# Editing a minibinder against a colicin D immunity domain protein

The target is a colicin D immunity protein domain-containing protein from Bacteroidota.

Target sequence: MVDQQKYLDGIHLQKYLNLILLFVSKEITTEFFEKNFLATRRNDPYWMSGSFENSISQILDTFFLDVDDYVPDELRDGTNKLNINEKELLKRAKCTLDKLQNQINI

Starting binder: SEEEERRRRQREEAIRQFEEVLEVIGEYKEEVLRGVDPREVVRGFYRAIENPEPLDRILERLRVILRAKESGDTAVIIHNLLKLVEIILEPN

Backbone model:
Amino acid sequence: MVDQQKYLDGIHLQKYLNLILLFVSKEITTEFFEKNFLATRRNDPYWMSGSFENSISQILDTFFLDVDDYVPDELRDGTNKLNINEKELLKRAKCTLDKLQNQINI
Amino acid sequence: SEEEERRRRQREEAIRQFEEVLEVIGEYKEEVLRGVDPREVVRGFYRAIENPEPLDRILERLRVILRAKESGDTAVIIHNLLKLVEIILEPN
């Protein structure tokens, strides 16, 4: 049961790991990453049904909020001081990638 | 369809949680509303949850706000309330 959960979580994580890796390696723009990450989550019944085990779900849900908090510099007006810029999003994406890789056997 | 049923359950959950969050908005209205009419926020909420993209974002913000209320983390409450109102008032 536990091994099957870890196996299934690993399969369903791959599309997010690939997107995050492309972003942190600067192979895609921040705007492309933001749009595609949010759309992939929105259309993912495995994530949306809560199928990931709790520790992975917490990492993913936290990072979703980080991506959703991203505001490009040209659109920032300072109204919400906790909105994040590209540099901070990149930092959080690197941290998320590391955490997710540690949760699954790479 | 299973997608339509999932969205309906999500909207119902969001409505229940929004009713709880309205009280929290009232506690922090000076910080969060900044002159915005609360009735506009309520109307905007019901309009926004009809669409999957804002529904997903709103639902997660509501959950975070209610958990932060339990822990008393004021900075997290205010940040997520500001973001919630921003999402609600975005043009569709």

All structures and outcomes here are computed predictions, not experimental measurements.

Round 1. E60G/R61Q underperforms the starting design in silico by a wide margin. In the starting binder's third helix, E60 lies against target F64 and L65, while R61 rests on target L65 and forms salt bridges with target D68 and D69. The variant cannot be placed reliably. Losing those bridges is a plausible cause, though the two edits are not separated.

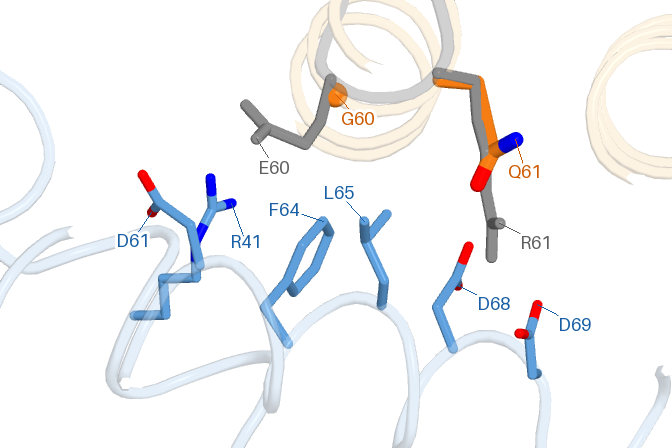
E60G/R61Q laid onto the earlier pose near target F64, L65, D68 and D69, with old side chains gray, new ones orange and target residues blue. Only one of the repeated predictions is pictured each time, with dashes for its possible hydrogen bonds; the description keeps to bonds found in a majority of the models.

Round 2. D56E outperforms the starting design and is carried forward. On the binder's third helix, aspartate merely touches target R42, whereas glutamate forms salt bridges with both target R41 and R42. Its extra methylene probably brings the carboxylate within reach of the two arginines, although several contacts elsewhere also change.

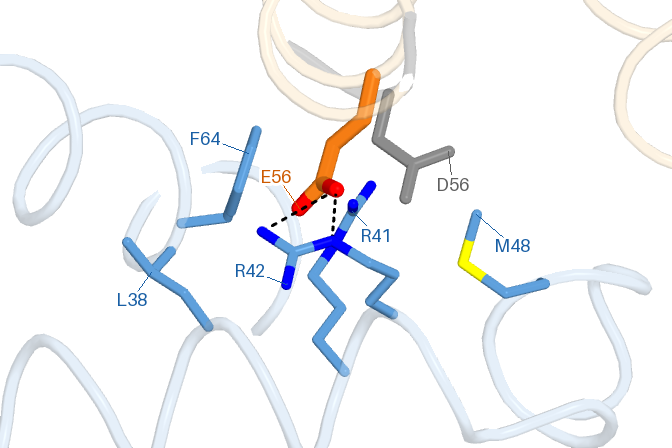
D56E beside target R41, R42 and M48.

Round 3. With K29Y, the binder greatly underperforms the best design so far. Neither lysine nor tyrosine makes a steady target contact from this position in the first helix, so the contacts do not explain the result.

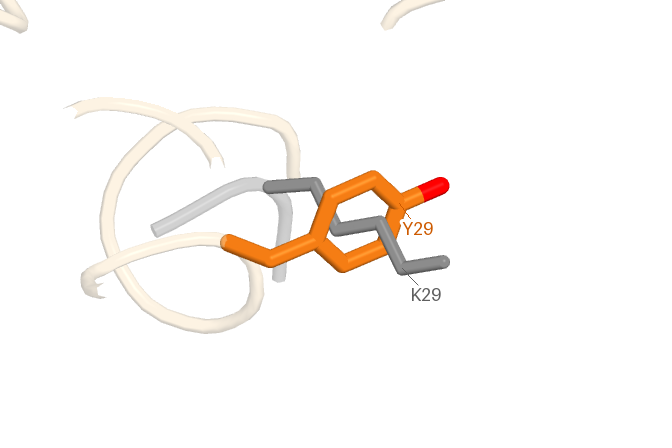
K29Y, with no target residue close enough to draw.

Round 4. R61K underperforms severely. Binder R61 bridges target D68 and D69 and hydrogen-bonds to the backbone of target L65; the lysine variant has no dependable pose. Because the positive charge is retained, the site appears to need arginine's longer reach or its broad guanidinium group, which can engage several acceptors at once.

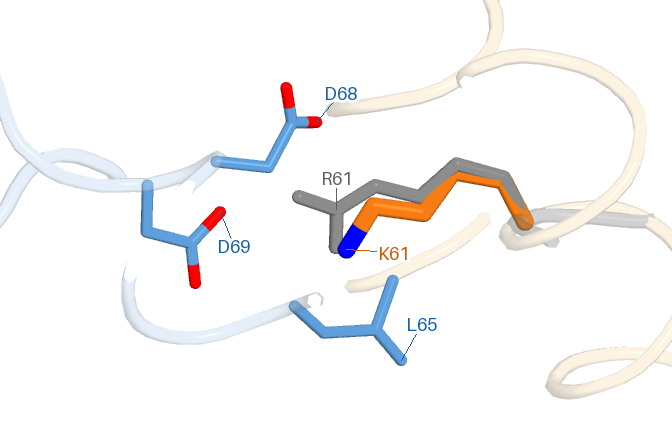
R61K laid onto the earlier pose near target L65, D68 and D69.

Round 5. The pair E56D/L82Q falls far below the best design so far. Binder residue 56 gives up its bridges to target R41 and R42 and touches target M48. In the fourth helix, binder residue 82 trades a nonpolar contact with the target's own L82 for contact with target N80. Round 2 suggests that the reversion costs something, and the polar glutamine may add to the loss.

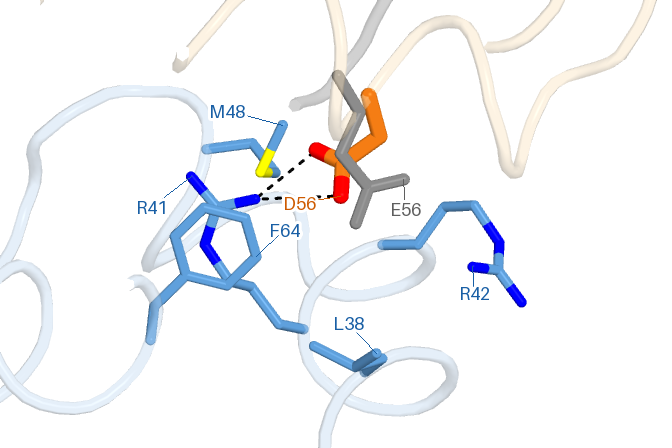
E56D near target R41, R42 and M48.

Round 6. E86Q also underperforms heavily. Binder E86, in the fourth helix, hydrogen-bonds to target N80; glutamine holds no steady contact, and the pose shifts. The side chains are similar in size, which suggests that a charged carboxylate is the better partner for the target's amide.

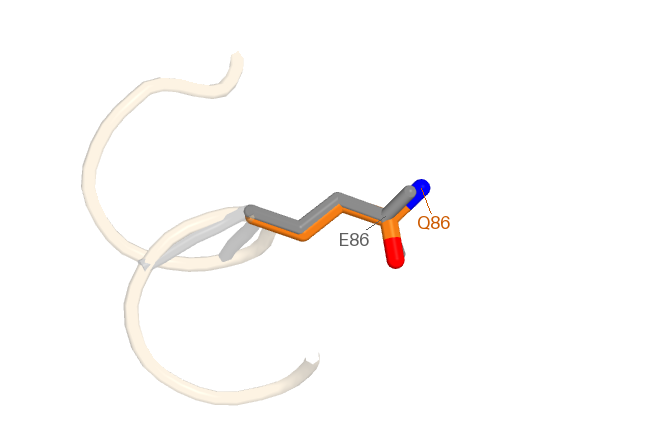
E86Q, with the old binder laid onto the new pose and no target residue near enough to draw.

Round 7. L59E/E60G outperforms the best design so far in silico, and both edits join D56E. Binder L59 has no steady target contact, but E59 takes over the salt bridge to target R41 from binder E60. Glycine only grazes target F64 and L65 and removes a negative charge near target D61, which now pairs with binder R63. Moving the acid along the helix may relieve repulsion while preserving attraction, but neither edit can be credited alone.

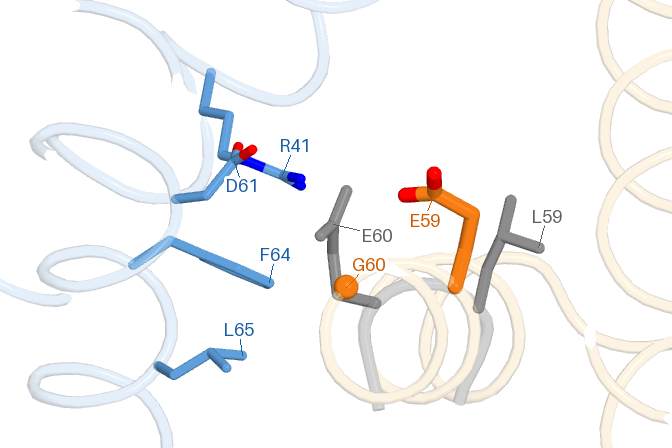
L59E/E60G among target R41, D61, F64 and L65.

Round 8. Against this new best, G60S/R61N underperforms sharply. No trustworthy pose emerges for comparing contacts. Asparagine is neutral and probably too short to replace binder R61 at target D68 and D69, though the serine could contribute too.

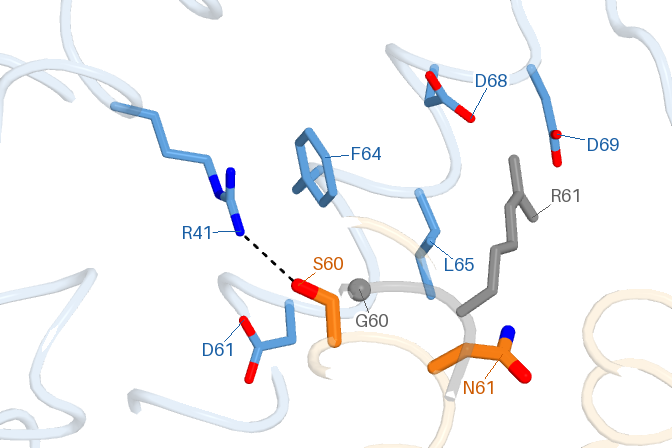
G60S/R61N near target F64, L65, D68 and D69.

Round 9. R61K, now made alongside E59 and G60, again underperforms by a large margin. The arginine's bridges to target D68 and D69 give way to an uncertain placement of the binder. The same result in two backgrounds strengthens the inference that charge alone is insufficient here.

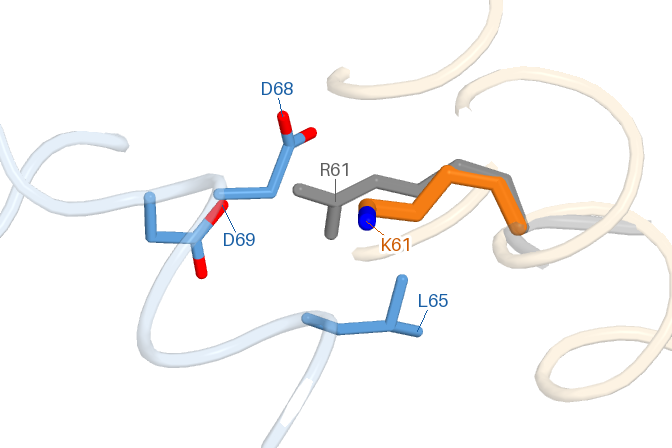
R61K superimposed on the earlier pose beside target L65, D68 and D69.

Round 10. E56Y/N80L greatly underperforms the best design so far. Tyrosine lies against target R42 and M48 and makes a backbone hydrogen bond with target R41, but loses glutamate's bridge to R42. Binder residue 80 only brushes target L65 before and after, while binder H79 loses its hydrogen bond to target D69. The new packing may not repay the lost polar contacts, although the leucine's share is unknown.

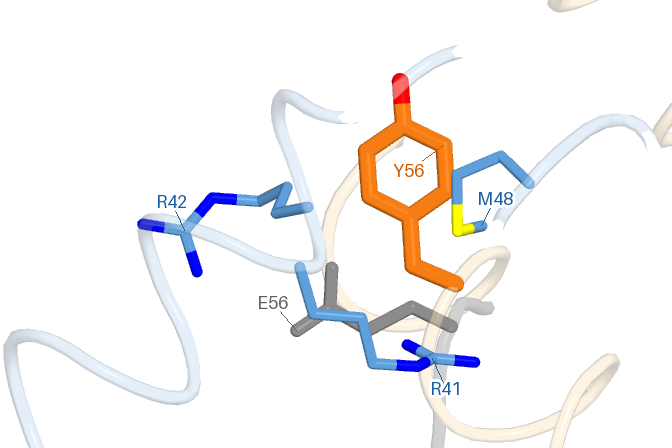
E56Y beside target R41, R42 and M48.

Round 11. A large drop in predicted performance follows R61A/E86F. Alanine still touches target L65 but cannot bridge target D68 and D69, and phenylalanine rests against target N80 without the hydrogen bond. Both edits replace charged groups with hydrocarbon beside polar partners, so either could account for the decline.

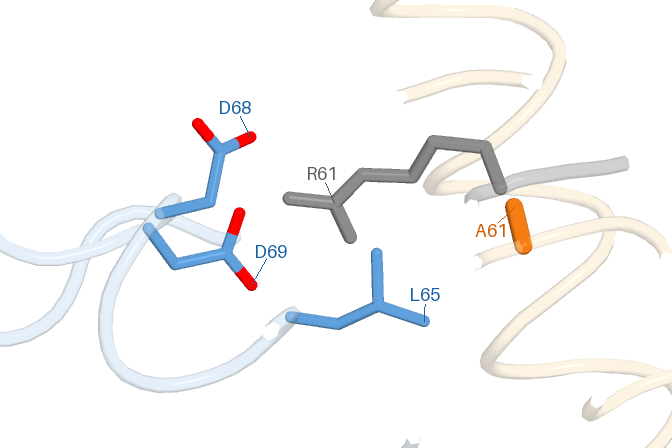
R61A facing target L65, D68 and D69.

Round 12. On its own, E86A underperforms heavily. Alanine loses the hydrogen bond to target N80 and makes no lasting contact in its place. Together with round 6, this points to a substantial role for the binder's carboxylate.

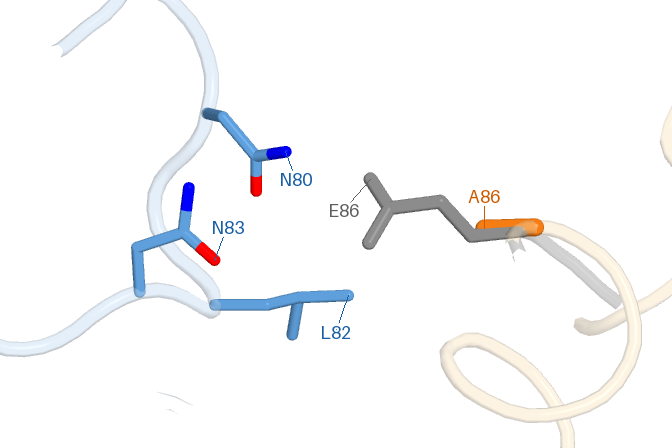
E86A near target N80, L82 and N83.

Round 13. E56P/E86H underperforms severely in silico. The edits remove the glutamates that engage target R42 and N80, and the variant has no reliable pose. Proline lacks a backbone amide hydrogen and may disturb the binder's third helix, but its effect cannot be separated from the histidine's.

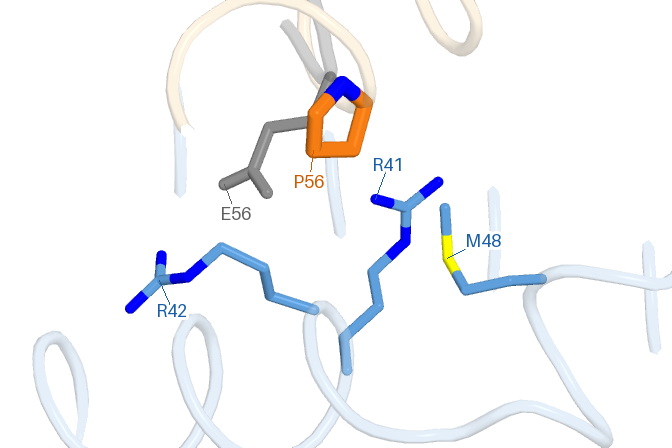
E56P near target R41, R42 and M48.

Round 14. K83R/E86I trails the best design so far by a long way. Like lysine, binder R83 bridges target D69, touches target L82 and hydrogen-bonds to target N83; it also adds a bond to the backbone of target L82. Isoleucine only skims target N80 and L82. Given rounds 6 and 12, losing binder E86 is the likelier cause, though K83R is not tested alone.

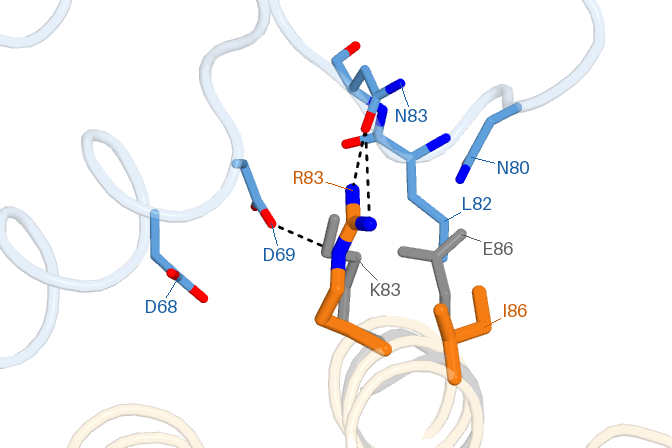
K83R/E86I beside target D69, N80, L82 and N83.

Round 15. E56D performs about as well as the best design so far and is not adopted. Both acids form a salt bridge with target R42. The contrast with round 2 may reflect the changed surroundings: with binder E59 now engaging target R41, extra reach at binder position 56 could matter less.

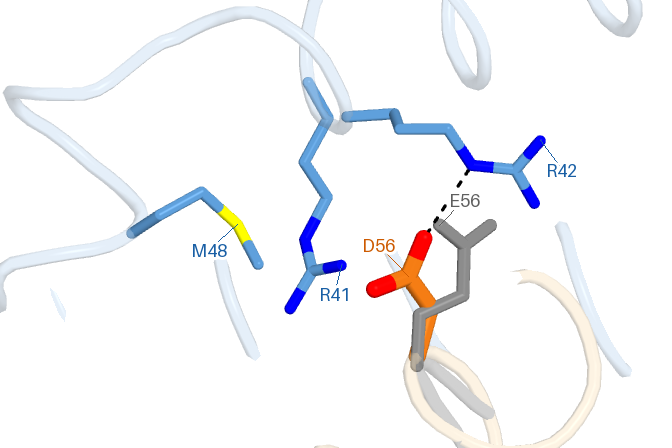
E56D alongside target R41, R42 and M48.

Round 16. G60M leaves performance essentially unchanged, so glycine stays. Where glycine hardly meets the target, methionine nestles against target W47, D61, F64 and L65. There seems to be room for a flexible, neutral side chain, but filling it brings no computed advantage.

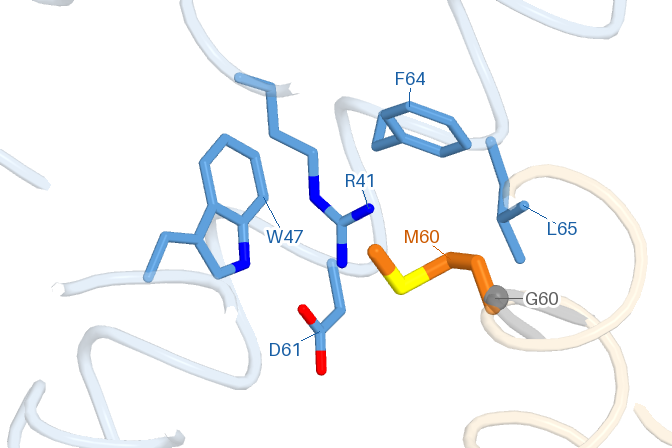
G60M among target W47, D61, F64 and L65.

Round 17. R57M/V64M underperforms by a wide margin. On the third helix, binder M57 touches target F64 and D68 but loses arginine's salt bridge to D68. Binder M64 keeps valine's contacts with target D61 and L65 and adds target T62. The lost charge pair may outweigh the extra packing, although the bulkier residue 64 could also be responsible.

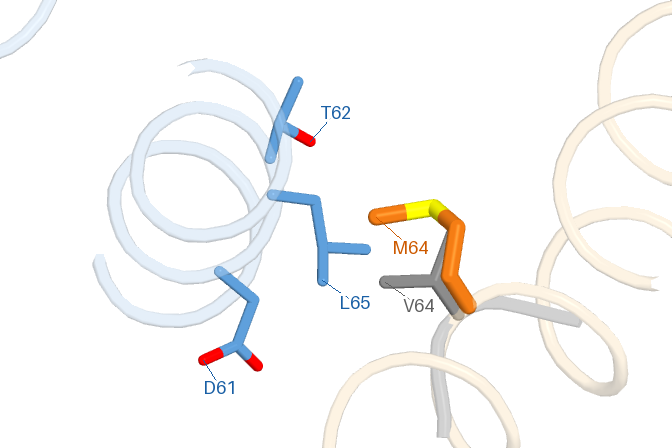
V64M next to target D61, T62 and L65.

The best design overall carries D56E/L59E/E60G. It far outperforms the starting binder in silico, and its interface is predicted with confidence.

Final binder: SEEEERRRRQREEAIRQFEEVLEVIGEYKEEVLRGVDPREVVRGFYRAIENPEPLERIEGRLRVILRAKESGDTAVIIHNLLKLVEIILEPN

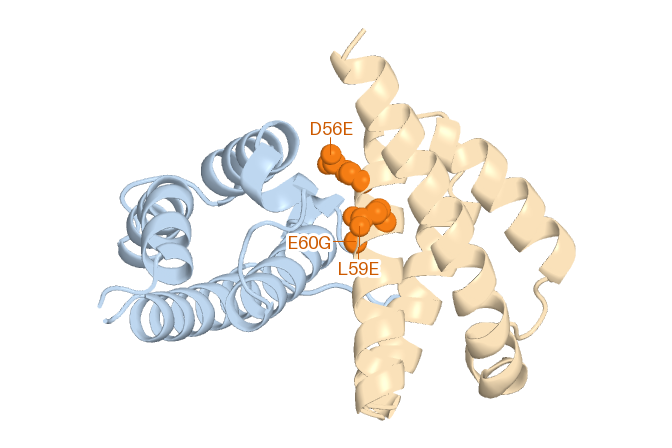
The final complex, with the target pale blue, the binder pale orange and the changes D56E/L59E/E60G as orange spheres.

The predictions favor a binder whose third helix matches the target's charges. Binder E56 and E59 meet target R42 and R41, respectively, and aspartate serves about equally at 56 in the final background. Binder R57 pairs with target D68, binder R61 with target D68 and D69, and binder R63 and R67 with target D61. The case for arginine is clearest at binder position 61, where even lysine fares poorly. Binder position 60 accepts neutral glycine or methionine, and binder V64 supplies nonpolar contact with target L65.

On the fourth helix, the predictions favor glutamate at binder position 86, facing target N80. Binder H79 and K83 engage target D69, and binder L82 meets target L82, though these three positions are never edited alone. The changes to avoid, on the computed evidence, are replacing binder R61 or E86, introducing tyrosine at binder position 29 and, less certainly, trading salt bridges for nonpolar bulk.